The target is a barstar domain-containing protein from Caulobacteraceae, whose domain is named after the inhibitor of the ribonuclease barnase. The site lies mainly along its N-terminal strand and a neighboring helix, and the binder is a nanobody (VHH).

Target sequence: MKRIEIDVAACRNPKEFGRVLQEAILALPGHGSSIEAFVDSMVFGTMSELSPPYMITVNGATNPEVRAFAERLSNAIGQARLERRTRRGDDSEVVLKVA

Starting nanobody: EVQLVESGGGVVQPGGSLRLSCAASGFPVSRSDLYWYRQAAGIERELIASITVNGDTEYVDSVKGRFTISRDNSENTMYLQMNSLRAEDTGLYYCAAELAFVIFVDEPGYLYWGQGTLVTVSS

In silico complex, binder last:
Amino acid sequence: MKRIEIDVAACRNPKEFGRVLQEAILALPGHGSSIEAFVDSMVFGTMSELSPPYMITVNGATNPEVRAFAERLSNAIGQARLERRTRRGDDSEVVLKVA
Amino acid sequence: EVQLVESGGGVVQPGGSLRLSCAASGFPVSRSDLYWYRQAAGIERELIASITVNGDTEYVDSVKGRFTISRDNSENTMYLQMNSLRAEDTGLYYCAAELAFVIFVDEPGYLYWGQGTLVTVSS
């Protein structure tokens, strides 16, 4: 399992967090910053060159908006993985862990 | 999107000087370890200079005292000042960055690369 750590202490909003996360997943040009965009790339394999399995650990999420966004994304990834397992019988083994 | 764009290469006589620029976008140079590499024809790309987030610099012996790496955080740009140029300095010069805020734990030293700028030292 590939391990990536990101430091988001300097992020002032979800858009800046999204830009850091885009770099961690080796996002292709034009990748969005929404929860849906990251679920699409991380769970369904679009617009990212980082191949599962991997875990991204989010360090320094002290800004409340950033932390809330990161936790919502972590939960959305888990839900999307469950749906993928149910519908397709396979998995995209990706984890976003908010420390 | 991380991008690094080199400029300032050209043709110069031995003993001359050039200043290379590496303009960064998509990340702050102030939070990155930054590197200059060069590649002569038929040779693997070699690291020649580095500057850390803390401002510590390192140089390969062949350029020490002649080349100076620096960073301008307000312009989000890295530079390589090359003095006393020699024919052996001819090559393609690349800037590279390691982002301090993204660590690939299983691939330490992962680098984002520019496209390169050509330096030719000839009479």

Residues are numbered sequentially along each chain, not by an antibody scheme. Every structure and binding effect described here is computed rather than measured.

In the starting model, the nanobody's CDR3 loop runs alongside the target strand, with its Phe101, Ile103 and Val105 making backbone hydrogen bonds to target Asp7, Glu5 and Arg3, respectively. Each variant is compared with its parent, the best design so far.

## Variant 1: V105H

Histidine replaces binder Val105, which pairs with the backbone of target Arg3 and rests against both Arg3 and Glu5. The variant is predicted to bind far more weakly and is set aside. Its pose is too uncertain to show new contacts, but a polar ring may be a poor substitute for valine, whose branched side chain favors a strand.

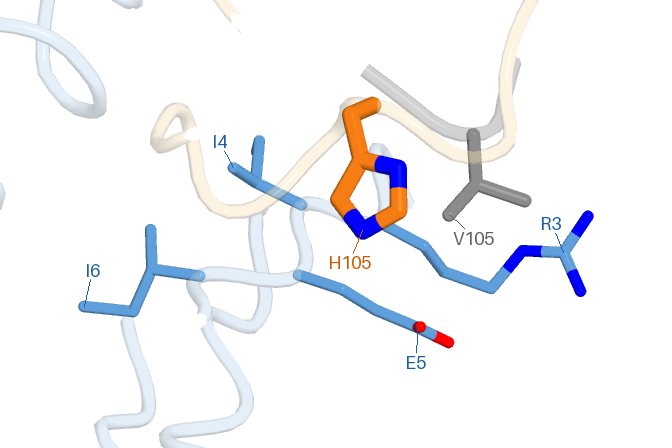
V105H laid onto the parent's pose, with the old side chain in gray, the new one in orange, and target Arg3, Ile4, Glu5 and Ile6 in blue. Here and below, any dashes link polar atoms that lie close in one sampled model; a bond that most other predictions lack is treated as absent in the text.

## Variant 2: F104W

Binder Phe104, which touches a hydrophobic patch of target Ile4, Ala24 and Leu26, becomes tryptophan. This is predicted to impair binding, so phenylalanine stays. No reliable pose emerges. The larger double ring may be hard to accommodate where the target's strand and helix meet.

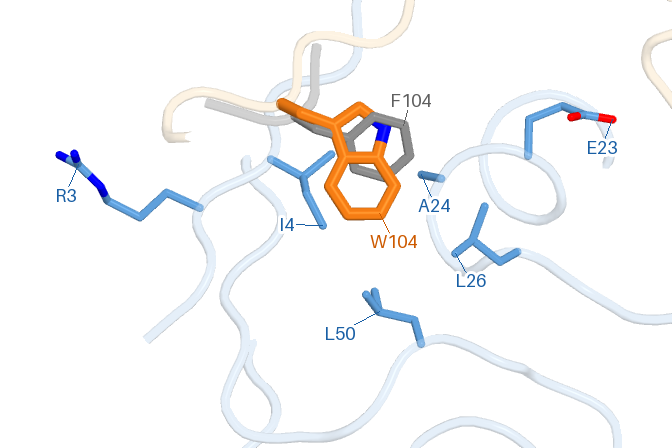
F104W among target Ile4, Glu23, Ala24 and Leu26.

## Variant 3: V105D

Aspartate puts a negative charge where binder Val105 lies against target Arg3 and Glu5. The replacement is predicted to destabilize the complex greatly, and the parent stands. The new side chain cannot be placed with confidence. Any attraction to the arginine may be outweighed by repulsion from the glutamate and by aspartate's low preference for strands.

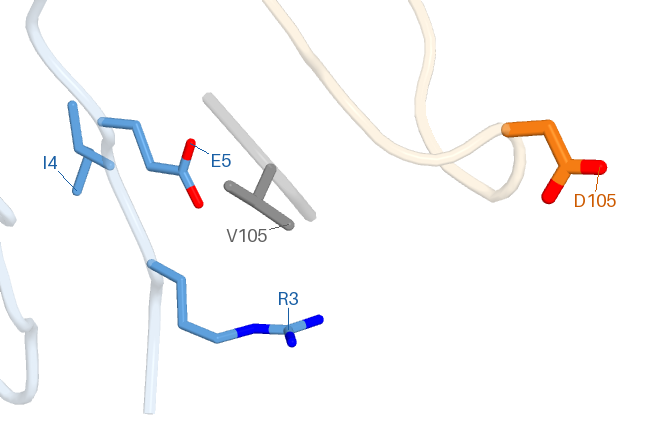
V105D laid onto the parent's pose beside target Arg3, Ile4 and Glu5.

## Variant 4: V105Q

Glutamine offers target Arg3 and Glu5 a neutral hydrogen-bonding partner in place of binder Val105. Binding is predicted to be much weaker, and the variant is dropped. There is no dependable pose to inspect, though a long, flexible, polar side chain plausibly loses valine's compact fit even without carrying a charge.

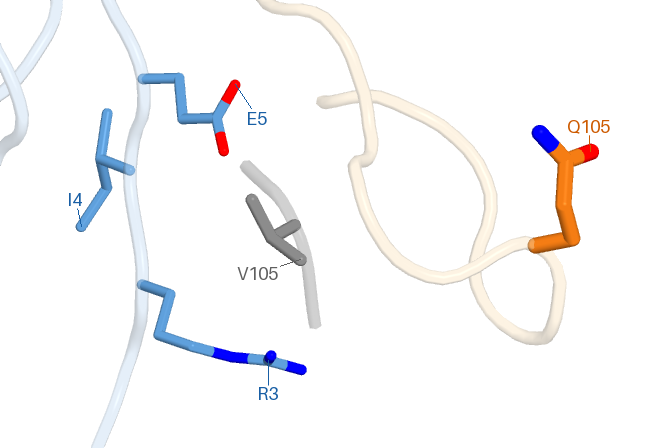
V105Q overlaid on the parent's pose with target Arg3, Ile4 and Glu5.

## Variant 5: I103Y

In the middle of the paired stretch of CDR3, binder Ile103 bonds backbone to backbone with target Glu5. Replacing it with tyrosine is predicted to impair binding, so isoleucine is retained. The resulting contacts are uncertain. Tyrosine has the same backbone groups, which suggests that isoleucine's shape helps hold this segment in position.

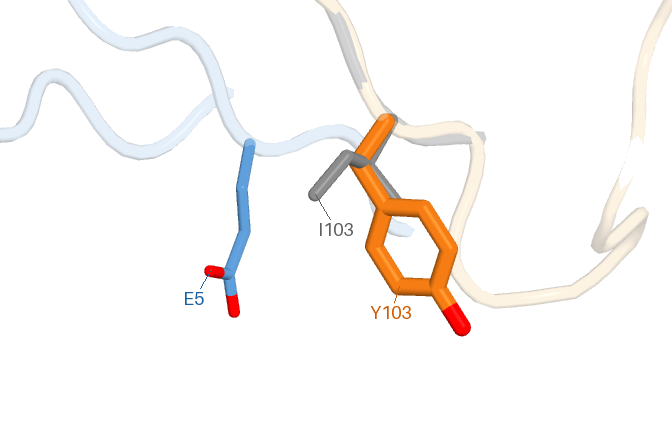
I103Y next to target Glu5.

## Variant 6: R31N

Binder Arg31, in CDR1, only grazes target Asp7 and Ala10. With asparagine here, predicted binding is about the same, and the parent is kept. Asn31 has no consistent contact with the target, and binder Phe104 loses its contacts with target Ala24 and Leu26. In this parent, the arginine seems to contribute little.

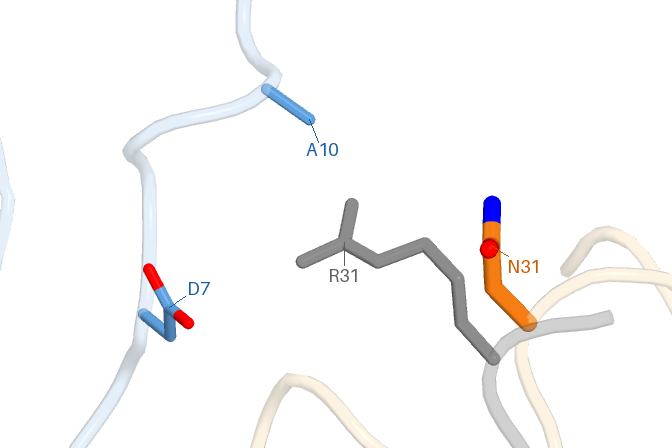
R31N with target Asp7 and Ala10.

## Variant 7: V105W

Tryptophan brings a much larger hydrophobic surface to the spot where binder Val105 meets target Arg3 and Glu5. The variant is predicted to bind far more weakly and is not carried forward. Its placement is unresolved. Hydrophobicity alone appears insufficient here, perhaps because so much bulk disturbs the strand pairing.

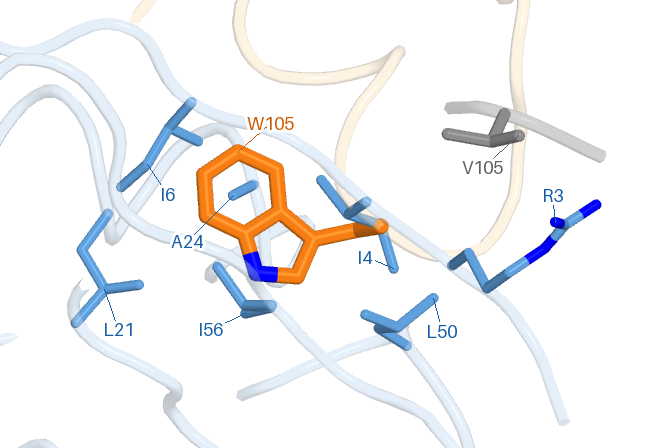
V105W laid onto the parent's pose, with target residues including Arg3, Ile4, Ile6, Leu21 and Ala24.

## Variant 8: F101N

Asparagine replaces binder Phe101, which pairs with the backbone of target Asp7 and leans on Val20 in the target helix. The change is predicted to destabilize the complex, so the parent remains. The model gives no trustworthy contacts, but a small amide probably covers this surface less well than a phenyl ring.

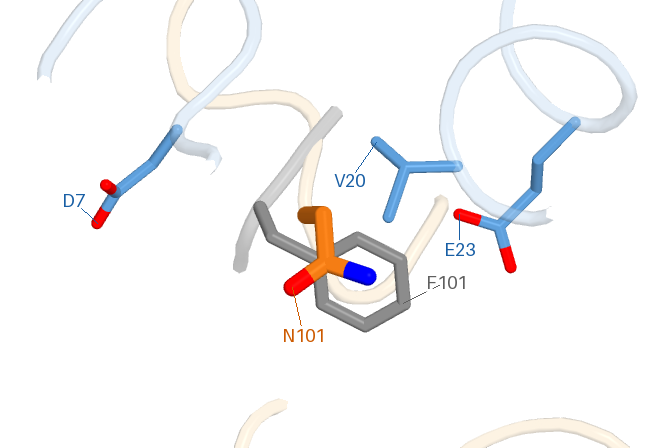
F101N near target Asp7, Val20 and Glu23.

## Variant 9: Y112T

Binder Tyr112, at the end of CDR3, lightly brushes target Glu23 and Leu26. Threonine in its place is predicted to impair binding, and tyrosine stays. The new pose is uncertain, and such light contacts do not explain the loss. The ring may help support the loop itself.

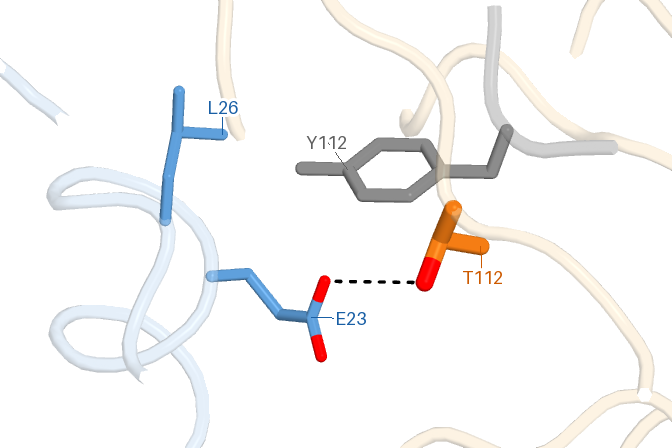
Y112T with target Glu23 and Leu26.

## Variant 10: V105A

Alanine trims binder Val105 to a single methyl group where it meets target Arg3 and Glu5. This is predicted to impair binding severely, leaving the parent in place. No pose is reliable enough to read. Since smaller, larger, polar and charged replacements all fare poorly, valine's particular size and beta-branching are likely what suit this position.

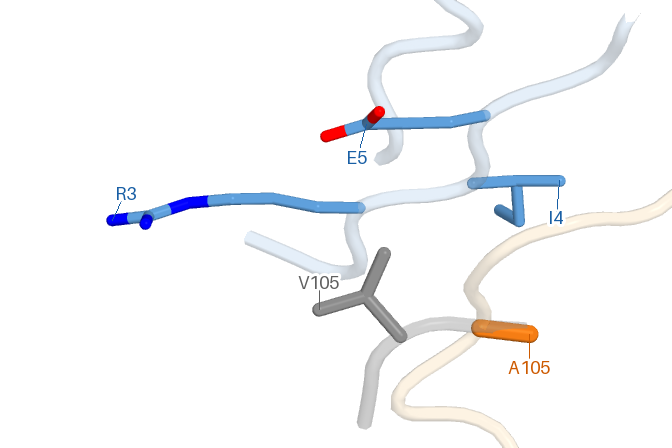
V105A beside target Arg3, Ile4 and Glu5.

## Variant 11: P28S

Serine replaces binder Pro28, a CDR1 residue with no persistent target contact. The variant is predicted to bind far more tightly and becomes the parent.

The backbone of Ser28 now hydrogen-bonds to Glu23 on the target helix. Other binder residues gather around that glutamate too: Phe27 and Val102 touch it, and Arg31 forms a salt bridge with it. In exchange, binder Val2 loses its packing against target Glu23, binder Phe104 leaves target Ala24, and binder Asp106 loses its hydrogen bond to the backbone of target Arg3.

Proline has no backbone NH to donate, and its ring restricts the chain. Serine supplies that donor and probably lets CDR1 settle against the helix, giving the nanobody a second anchor.

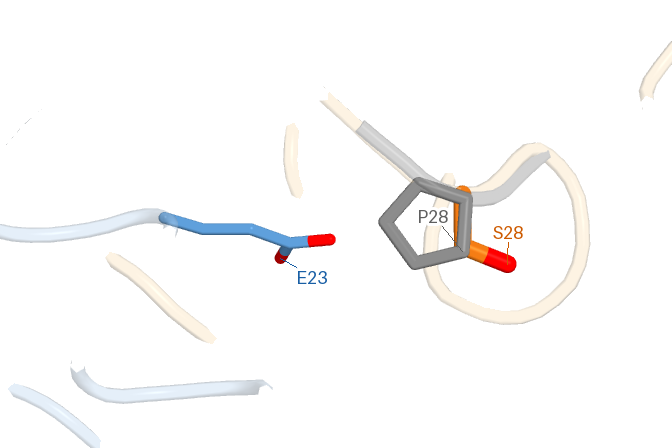
P28S beside target Glu23, with the old binder laid onto the new pose.

## Variant 12: D106Q

In the Ser28 parent, binder Asp106 in CDR3 forms a salt bridge with target Arg3. Changing it to glutamine is predicted to destabilize the complex greatly, so aspartate is kept. The new contacts cannot be assigned, but a neutral amide cannot replace a charge pair that may secure this end of the strand.

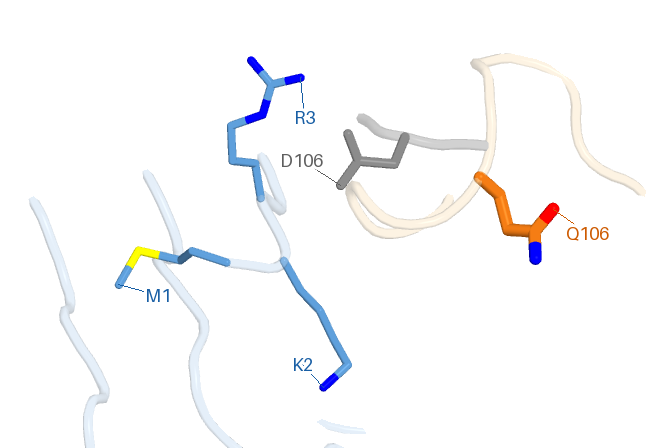
D106Q laid onto the parent's pose near target Met1, Lys2 and Arg3.

## Variant 13: D33N

Binder Asp33, in CDR1, makes no regular contact with the target and is replaced by its neutral counterpart, asparagine. This is predicted to improve binding, and the new parent carries both P28S and D33N. Asn33 does not consistently touch the target either, so its contacts do not explain the gain. Removing the charge might help the loops settle or ease longer-range repulsion from the site's acidic residues.

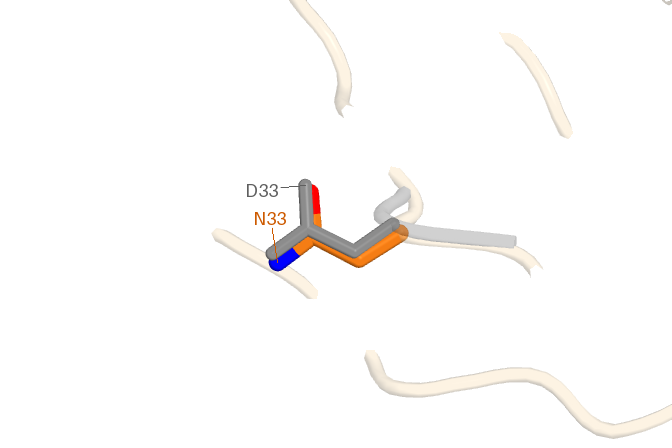
D33N, with no target residue close enough to be drawn.

## Variant 14: D106K

Lysine reverses the charge of binder Asp106, which in this parent holds target Arg3 through a salt bridge and a hydrogen bond to its backbone. Much weaker binding is predicted, and the variant is discarded. Although the pose is unresolved, lysine would be expected to repel the arginine. Together with D106Q, this points to a need for negative charge here.

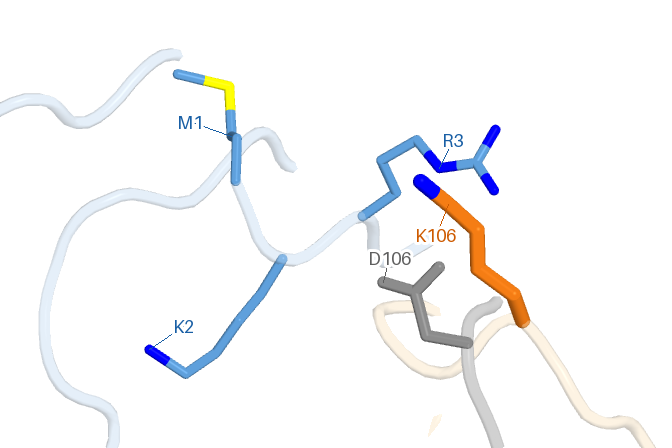
D106K overlaid on the parent's pose with target Met1, Lys2 and Arg3.

## Variant 15: F104Y

Tyrosine adds a hydroxyl to binder Phe104, whose ring sits against target Ile4. The replacement is predicted to impair binding sharply, so the parent stands.

Tyr104 still touches target Ile4 and gains hydrogen bonds to the backbone of target Glu23 and Ala24, while binder Val105 loses a contact with Ile4. The new bonds may not repay the cost of taking a hydroxyl out of water and fitting it in. As with tryptophan, the result suggests little room for more than a plain phenyl ring.

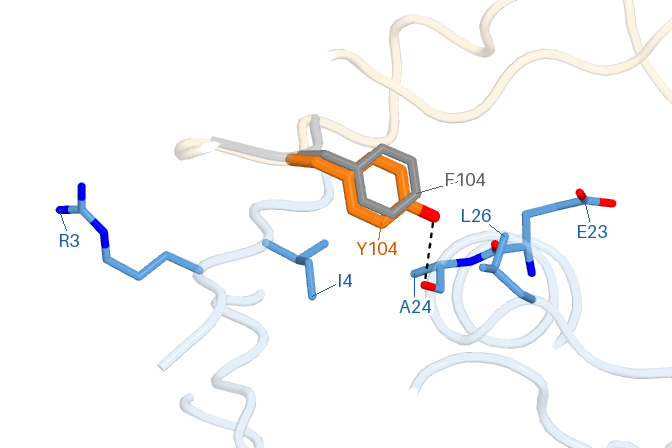
F104Y among target Arg3, Ile4, Glu23, Ala24 and Leu26.

## Variant 16: F101Y

Binder Phe101, whose steady contact in this parent is its backbone bond with target Asp7, becomes tyrosine. The variant is predicted to bind far more weakly and is dropped.

Tyr101 keeps the backbone bond, touches target Val20 and Glu23, and hydrogen-bonds to Glu23, while binder Tyr112 gains contact with target Leu26. However, binder Arg31 loses its salt bridge to target Glu23 and its contact with Arg19, and binder Val105 comes away from target Ile4. The hydroxyl may compete with CDR1 for the glutamate, displacing interactions worth more than those it adds.

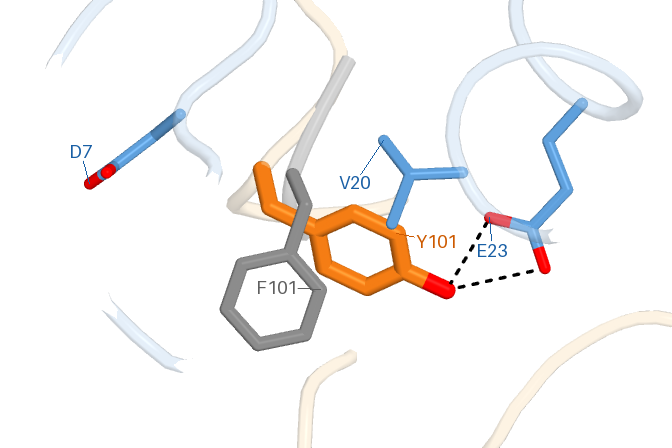
F101Y with target Asp7, Val20 and Glu23.

## Variant 17: F101G

Glycine removes the side chain of binder Phe101, leaving the backbone groups that pair with target Asp7. This is predicted to destabilize the complex greatly, and phenylalanine stays. The model settles on no clear pose. Losing the ring and loosening the backbone probably both contribute, consistent with a preference for a large, fully nonpolar side chain.

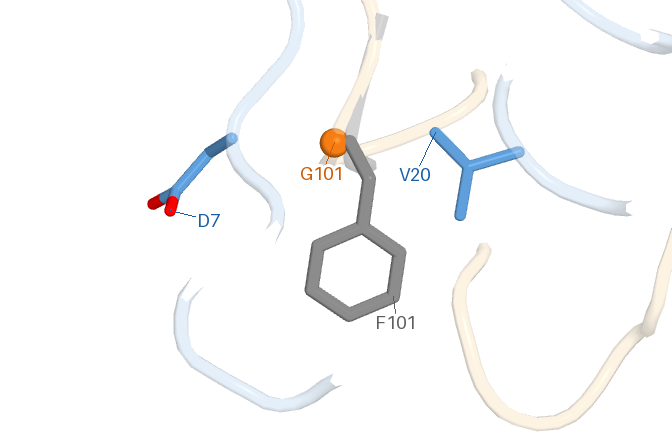
F101G near target Asp7 and Val20.

## What this target wants

The best design overall is variant 13, carrying P28S and D33N. It is predicted to bind far more tightly than the start, with moderate confidence in the modelled interface.

Final nanobody: EVQLVESGGGVVQPGGSLRLSCAASGFSVSRSNLYWYRQAAGIERELIASITVNGDTEYVDSVKGRFTISRDNSENTMYLQMNSLRAEDTGLYYCAAELAFVIFVDEPGYLYWGQGTLVTVSS

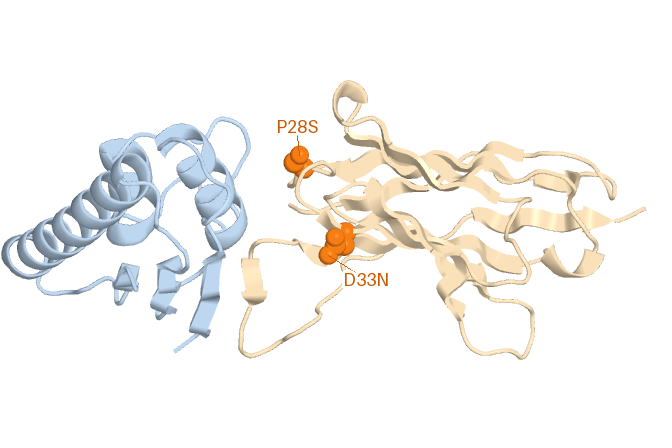
The final complex, with the target in pale blue, the binder in pale orange, and the side chains changed by P28S and D33N as orange spheres.

The predictions favor a binder that pairs with the target's N-terminal strand, through backbone bonds from binder positions 101, 103 and 105 to target Asp7, Glu5 and Arg3. Among the side chains tried, they prefer phenylalanine at 101, beta-branched isoleucine at 103 and, emphatically, valine at 105. Between these, binder Val102 covers target Ile6 and Ala24, and the plain ring of binder Phe104 covers target Ile4. Binder Asp106 completes the stretch with a negative charge for target Arg3.

At the helix, the predictions favor a CDR1 that engages target Glu23, with a free backbone NH at binder position 28 and, alongside it, a salt bridge from binder Arg31. They also prefer asparagine to aspartate at binder position 33 and tyrosine to threonine at 112, for reasons the contacts leave open.

They argue against enlarging or adding a hydroxyl to binder Phe104, shrinking Phe101 or making it polar, swapping Ile103 for tyrosine, changing the size or polarity of Val105, and neutralizing or reversing Asp106. Extra hydrogen bonds deserve particular caution, since both phenylalanine-to-tyrosine variants gain them, lose existing contacts and are predicted to bind far more weakly.